Mutating a helical minibinder against a YlxR domain-containing protein

The binder covered a patch of strands, loops and adjoining helix on a YlxR domain-containing protein from Pseudomonadota. Valine, leucine and proline side chains made part of this surface nonpolar, and both acidic and basic residues lay nearby.

Target sequence: MVERQDQPASDRGDNASGSERMCAVSRQSLDPRLLIRFVLSPDSTVVPDLERRLPGRGVWVGCDRRLVEKAVKANTFAKSLKTRAEASSDLAERVDGLMVKRLMGTLSLANKAGLAVSGFEKVSAALDKGPVAVVLHGAEASPDGRSKIDRKFKAIQASRGLTAAIVDVLTIDQMSLAIGRGSVVHAALTPGGLSDRFLEEAERLTRYRSSATEAGNGFSETQSEG

Starting binder, 80 residues: GREQLLDKVQQLYAWFKALYSPQKPRGASKETLQELKANIALSKKNIDLVKAGQYKEEDMKQKIRNLIKEYRKAIAKAER

Predicted structure:
Amino acid sequence: MVERQDQPASDRGDNASGSERMCAVSRQSLDPRLLIRFVLSPDSTVVPDLERRLPGRGVWVGCDRRLVEKAVKANTFAKSLKTRAEASSDLAERVDGLMVKRLMGTLSLANKAGLAVSGFEKVSAALDKGPVAVVLHGAEASPDGRSKIDRKFKAIQASRGLTAAIVDVLTIDQMSLAIGRGSVVHAALTPGGLSDRFLEEAERLTRYRSSATEAGNGFSETQSEG
Amino acid sequence: GREQLLDKVQQLYAWFKALYSPQKPRGASKETLQELKANIALSKKNIDLVKAGQYKEEDMKQKIRNLIKEYRKAIAKAER
Repeated sequence: MVERQDQPASDRGDNASGSERMCAVSRQSLDPRLLIRFVLSPDSTVVPDLERRLPGRGVWVGCDRRLVEKAVKANTFAKSLKTRAEASSDLAERVDGLMVKRLMGTLSLANKAGLAVSGFEKVSAALDKGPVAVVLHGAEASPDGRSKIDRKFKAIQASRGLTAAIVDVLTIDQMSLAIGRGSVVHAALTPGGLSDRFLEEAERLTRYRSSATEAGNGFSETQSEG
Repeated sequence: GREQLLDKVQQLYAWFKALYSPQKPRGASKETLQELKANIALSKKNIDLVKAGQYKEEDMKQKIRNLIKEYRKAIAKAER
């Protein structure tokens, strides 16, 4: 086994921030925020590095589940690293799970900071009382409940010249666990740093899932011209 | 050879540090944190031995295999 690595600065990884990186599958050069970094672990397995903190040489793949699946199938990690690299057949699912875990963690922090309300009536009341940055629905929430909240939120945001940020990528169980309450179907976050972080993470997960039309496809998609 | 051994022990050291750094927010047990600290220290000692040429190759390979087993245990605990 031959493994050449410049690693005295393990907490920096193999790149400098702020410059484009090439997706190893699509060959497109993109902002690193649109990519996922992968590294080789000490047992020669491929590990997702969502926070870009793990040591070693990185391989970048577009933030798209199907690109990660293609990378596993085509043995892209071993080819790019020019060494043995074991990518589990469930790597794309593990990436999804890690993104979900991060999003739930941010929701939990927002709730502990007093920035979240949950429940249909409390969300509706929050929309009346003050600014709401994000409305959340469980992925399996009924169309009737979410439609009423969404129409109200969209109208309020439009009157302010804002878009309505609606997130439906977490299940009811996942939202319930994050907030620490039973059966959380709807939630809302007030504006601030935690809601900004939540939206960034939710957009990343949505982007990751965007090539799969069956799972997580929700009612939040609006059909509008342009 | 020496270069390959050094690369591997340096990798293990860096990875144990990366696993240790965020462990309190993730709720790791005191036992898990102490195991990670012990593996960080052992990896550092092995780096020093390899740099100094103070090792027998097969003994160092066995120490590396043992540390890889400890890495796998640590990952399994972190994913629970």

All structures and binding effects here, however plausible, were computed rather than measured.

At the start, the binder's first helix placed W15 against target V39, S41, P42, V47, L54 and P55, while binder K8 and Q11 hydrogen-bonded to the target backbone. From the third helix, R72 formed a salt bridge with target D43, and E79 with target R94. Each variant was made by mutating the best binder so far, called the template.

1. W15Q with I68L left a much weaker predicted binder. In the template, W15 had rested on the nonpolar patch and I68 against target D43. The variant could not be placed reliably, so its contacts were unknown. Trading a broad ring for a polar amide was a plausible cause, though the mutations were not separated.

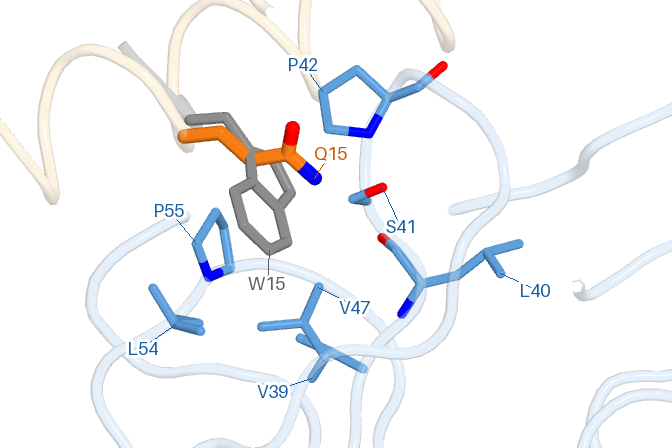
W15Q overlaid on the earlier pose near target V39, P42, V47 and L54, with the old side chain gray, the new one orange and target residues blue. The close-ups each come from a single predicted structure, whose polar contacts are dashed; the text counts only contacts that most of the models share.

2. When K8V and A18Y were introduced, the computed verdict was essentially no change. Binder Y18 leaned on target L54 and P55, which alanine had only grazed, but V8 lost lysine's hydrogen bond to the target P42 backbone. The binder also shifted, taking its Y71 off target D43. Gains and losses may have cancelled, and neither mutation was kept.

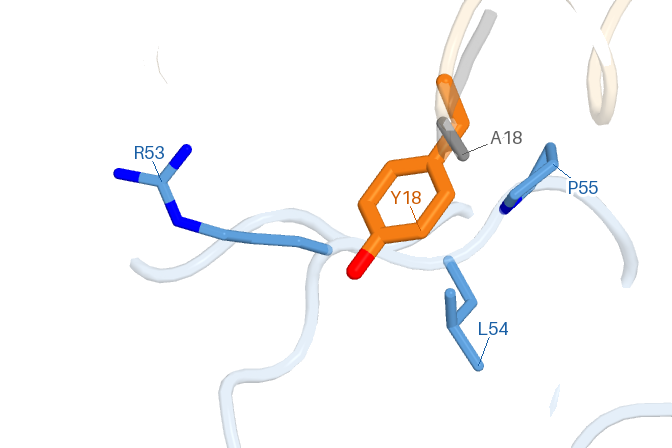
A18Y beside target R53, L54 and P55.

3. Relative to the template, P22M with R80Q was predicted to bind far better. Neither original residue had held a lasting contact. In a shifted pose, binder M22 lay against target R53 and L54, binder R26 paired with target E51, and the terminal Q80 brushed target K101. Methionine may have supplied nonpolar reach while relieving proline's strain on the helix, but its share was not isolated. This became the template.

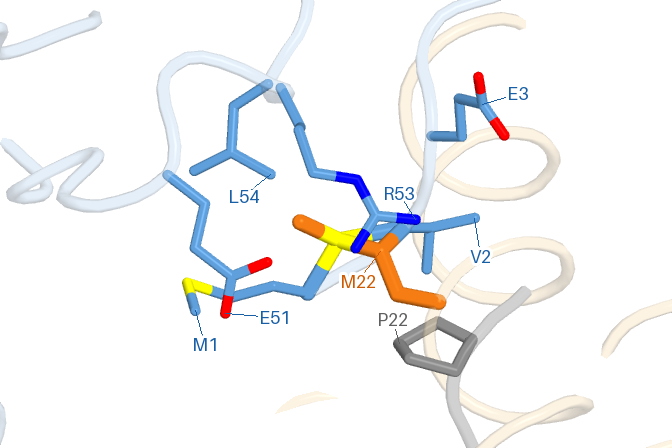
P22M with target E51, R53 and L54.

4. Q23Y and P25D produced a stronger binder in the prediction. Position 23 stayed clear of the target with either residue, whereas D25 made a salt bridge to target R53 where proline had made no stable contact. That charge pair was the likelier explanation, and both mutations were carried forward.

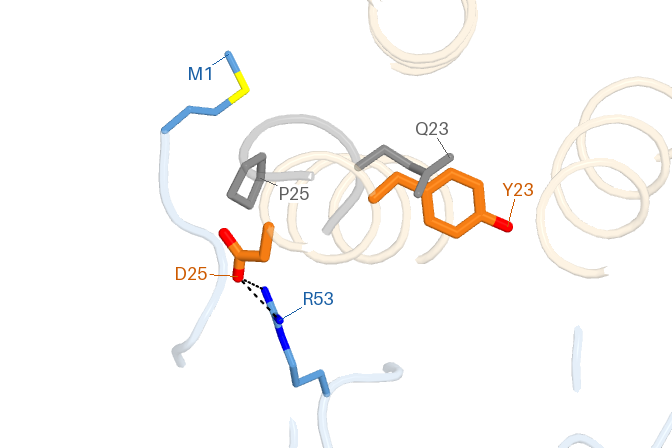
P25D and Q23Y with target M1 and R53.

5. With W15S, A18Q and E79L in place, the prediction was severe impairment. No dependable pose emerged. Serine could hardly cover the tryptophan's surface, and leucine could not reproduce E79's salt bridge to target R94, so either loss might have mattered. Binder A18 had only skimmed target R53, L54 and P55. The template stood.

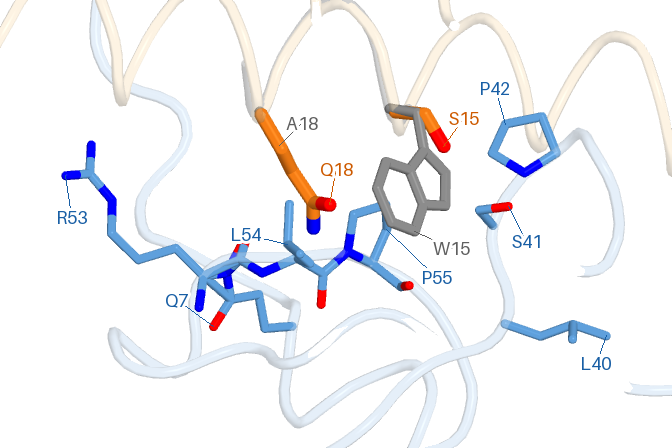
W15S and A18Q overlaid on the earlier pose, with target P42, R53, L54 and P55.

6. Compared with the template, W15Y plus E79R was expected to bind far worse, and was dropped. The binder's placement was again uncertain. Tyrosine kept an aromatic ring but added a hydroxyl at a largely nonpolar site, while arginine put a positive charge where the binder had faced target R94. Either could have been responsible.

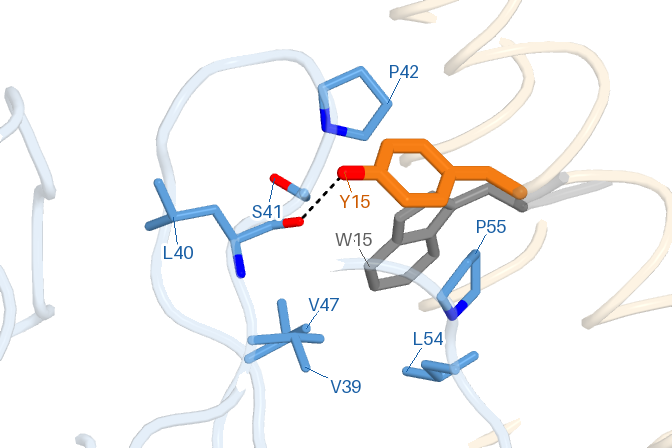
W15Y with target V39, P42, V47, L54 and P55.

7. A14I, D25E and R72H left the modelled binder much weaker and were not kept. Binder I14 still touched target P55, and E25 still paired with target R53, but H72 exchanged the salt bridge to target D43 for a hydrogen bond and close contact. Binder Q11 lost its bonds to the target backbone, and binder S21 lost a backbone bond to target R53. These polar losses may have outweighed a new contact between binder E79 and target L98.

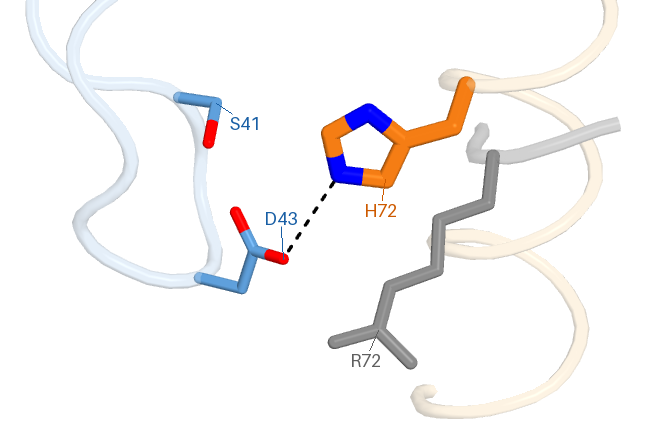
R72H beside target S41 and D43.

8. When W15K, I68F and Y71L went in, the computed result was a large loss, so the template stayed. The original residues had together covered the nonpolar patch and the target's S41 to D43 stretch, and the variant found no trustworthy pose. Burying lysine's charge would probably be costly, although the third-helix mutations could have contributed.

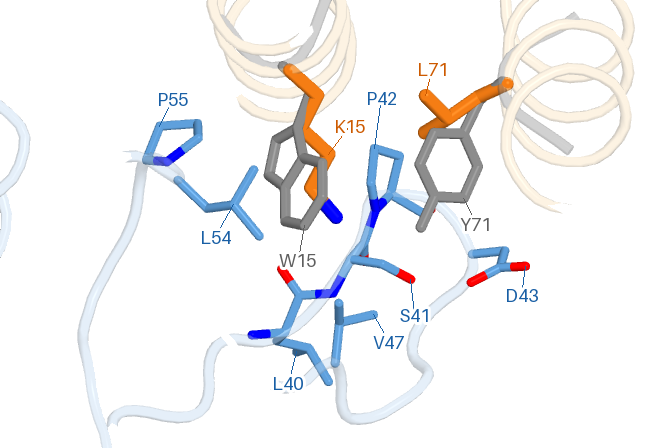
W15K and Y71L overlaid on the earlier pose, with target S41, P42, D43 and L54.

9. Against the template, K8L with S21P was predicted to bind much worse and was set aside. Binder L8 touched target P42 but could not hydrogen-bond to its backbone as lysine had. Binder S21 had bonded to target R53 through both backbone and side chain, whereas proline scarcely reached it. Binder Q11 also lost its bonds to target L40 and S41, suggesting a wider disturbance of the first helix.

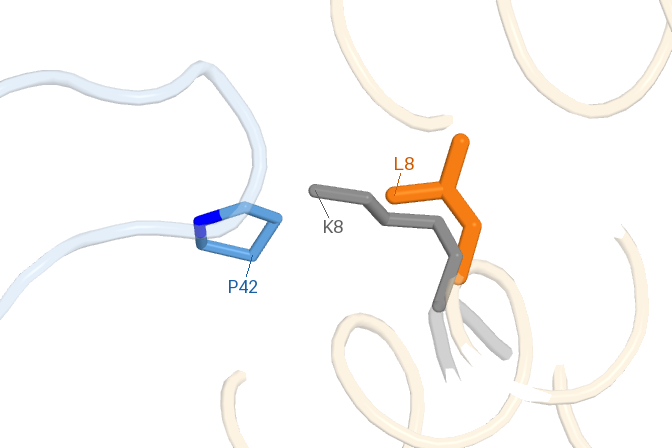
K8L next to target P42.

10. L12E and R72E made a far weaker predicted binder, and neither was retained. Binder E12 nearly lost leucine's contact with target P42. Binder E72, presumably repelled by arginine's old partner, target D43, sat instead against target R94 and L98. The shifted pose brought new contacts for binder I64 and I68, but binder K8 and Q11 lost their bonds to the target backbone.

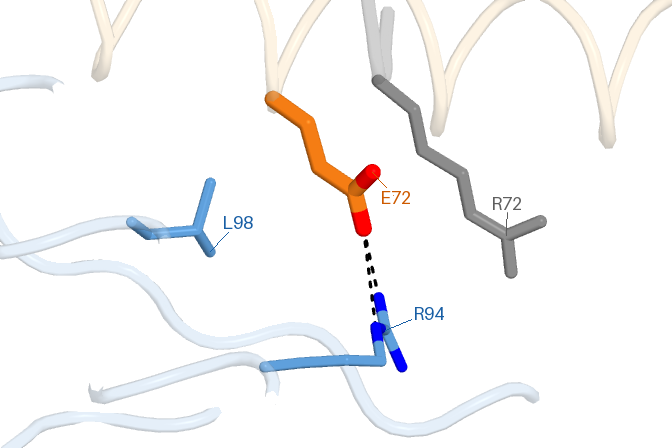
R72E with target R94 and L98, the old binder overlaid on the new pose.

11. Once M22F, I68Y and E79D were introduced, the modelled verdict was heavy impairment. Binder F22 lost methionine's hold on target R53 and L54, and Y68 moved from target D43 to P42, bonding to its backbone. Binder D79 only grazed target R94 and K101, as though aspartate were too short to preserve glutamate's interactions. The template was unchanged.

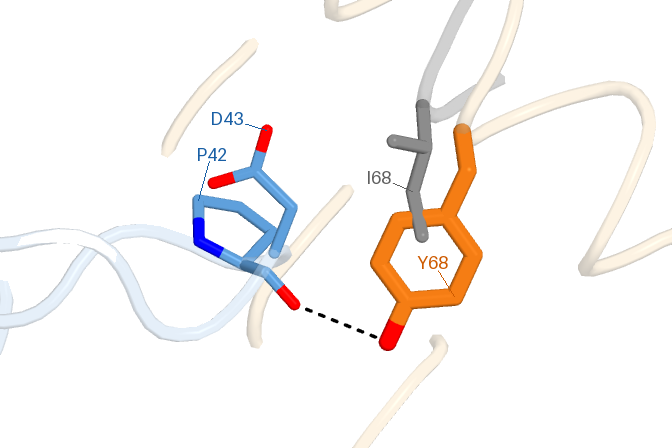
I68Y beside target P42 and D43.

12. Relative to the template, Y20G with M22Y was computed to bind far worse and was discarded. Like phenylalanine, Y22 failed to settle on target R53 and L54, and binder S21 lost its bonds to target R53. Position 20 had no regular target contact before or after, but glycine might have loosened the helix.

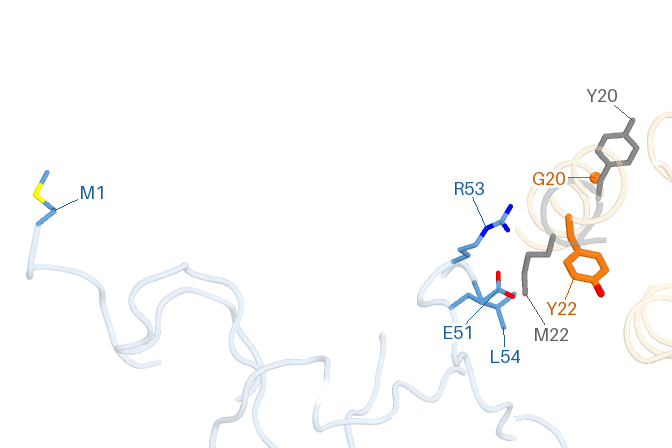
M22Y and Y20G with target E51, R53 and L54.

13. Y23Q, K37V and Y71S gave a stronger predicted binder, which became the template. Positions 23 and 37, the latter on the second helix, remained off the interface. Binder S71 touched only target P42, where tyrosine had also reached S41 and D43. However, binder I68, I75 and E79 gained contacts with target P42, V47 and L98, respectively, while binder Q11 lost its bond to target S41. Removing bulk may have let the third helix sit closer.

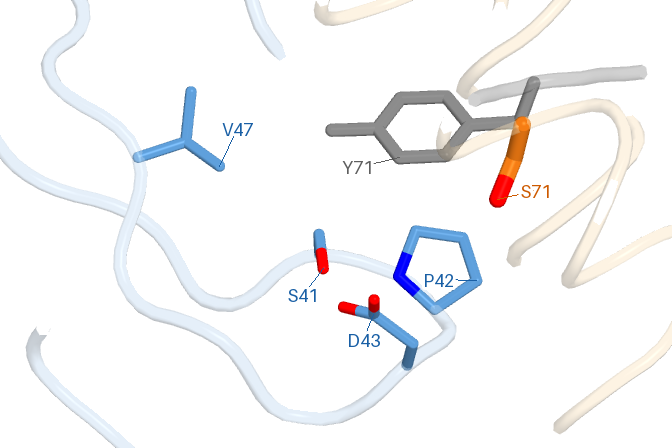
Y71S with target S41, P42, D43 and V47.

14. With A18L and E79N introduced, predicted binding fell sharply, and the template stood. Binder L18 met target P55 more fully than alanine had. Neutral N79, however, lost the salt bridge to target R94 and hardly reached target L98 and K101. Binder S21 also let go of target R53, so the cost may have arisen at both sites.

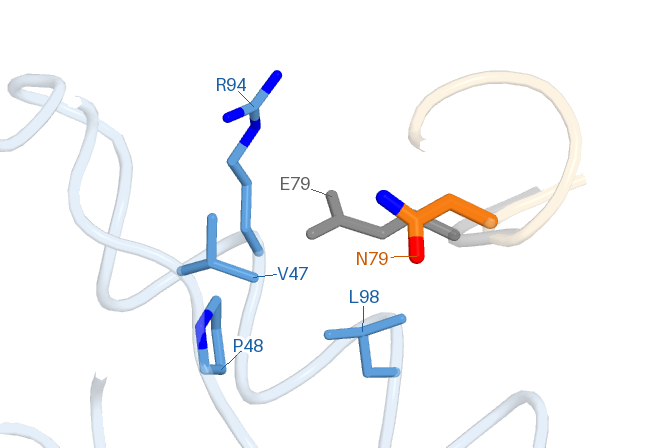
E79N with target V47, P48, R94 and L98.

15. Compared with the template, the D7H, W15Q and L19V variant was expected to bind far worse and was not adopted. Binder D7 had made no persistent contact, and L19 had only brushed target L54. As in variant 1, glutamine at position 15 came with no reliable pose, pointing to the missing tryptophan without proving it.

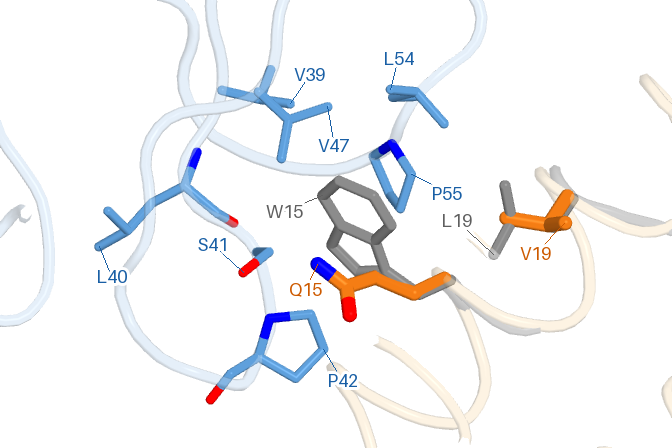
W15Q and L19V overlaid on the earlier pose, with target V39, P42, V47 and L54.

16. Q11N and W15V left a weaker binder in the model and were not kept. The shorter N11 mostly withdrew from target P42. Binder V15 retained target P42 and P55 but missed the rest of tryptophan's footprint, and binder K8 and S21 lost hydrogen bonding. A small nonpolar residue seemed able to support a pose without filling the site.

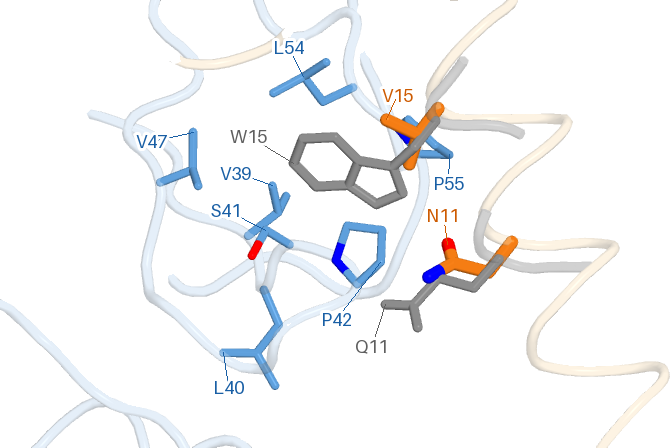
W15V and Q11N with target V39, P42, V47 and P55.

17. When Q10E and S71L were introduced, the predicted verdict was little change, and the template was retained. Position 10 stayed away from the target. Binder L71 touched target P42 as serine had, although binder I68 lost its contact there. Serine's hydroxyl therefore appeared dispensable.

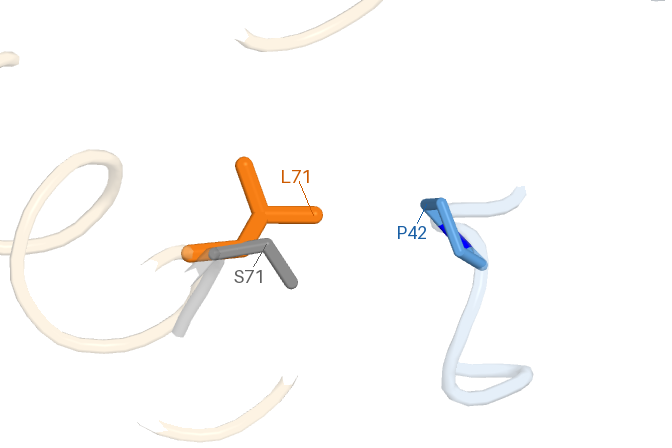
S71L next to target P42.

18. Relative to the template, W15F, I68L and S71N together were predicted to bind about equally well and were not carried forward. Binder F15 kept tryptophan's contacts except target L40 and V47, suggesting that a nonpolar aromatic ring could do much the same job. Binder L68 still met target P42 and D43, and N71 still met target P42.

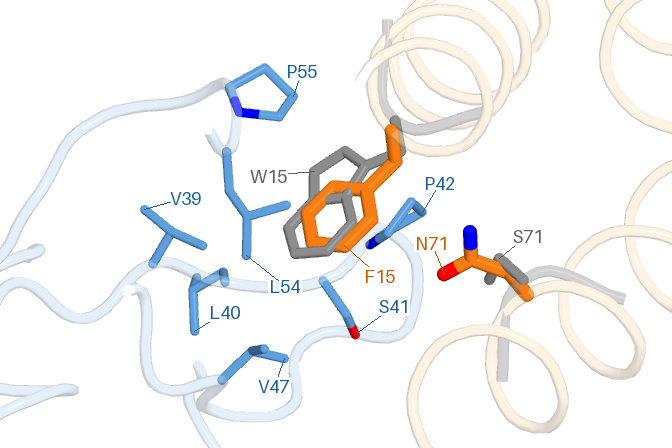
W15F and S71N with target V39, S41, P42, L54 and P55.

The best design overall was variant 13, predicted to bind far better than the start. It carried P22M, P25D, K37V, Y71S and R80Q, with position 23 back to glutamine.

Final binder: GREQLLDKVQQLYAWFKALYSMQKDRGASKETLQELVANIALSKKNIDLVKAGQYKEEDMKQKIRNLIKESRKAIAKAEQ

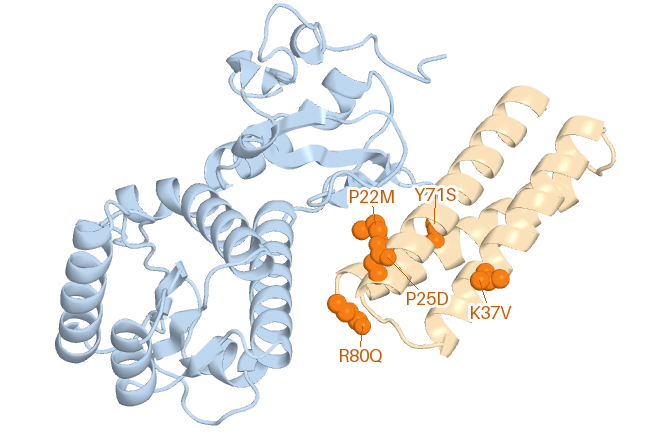
The final complex, with the target pale blue, the binder pale orange and side chains that differ from the start as orange spheres.

Since mutations always came in groups, the lessons for single positions remained inferences. The predictions favored a large nonpolar aromatic at binder position 15, tryptophan or possibly phenylalanine, spanning target V39, P42, L54 and P55. Around target E51, R53 and L54, they favored binder S21 for hydrogen bonds, a flexible methionine at 22, an acid at 25 and arginine at 26. On the third helix, they favored arginine at 72 facing target D43 and glutamate at 79 reaching target R94. Binder K8, Q11, L12 and an aliphatic residue at 68 surrounded target P42, while position 71 accepted serine, leucine or asparagine.

The changes to avoid were those that accompanied weaker predicted binding: small or polar residues at binder position 15, aromatics at 22, proline at 21, glycine at 20, an acid at 12, and shortening, neutralizing or reversing the charged side chains at 72 and 79.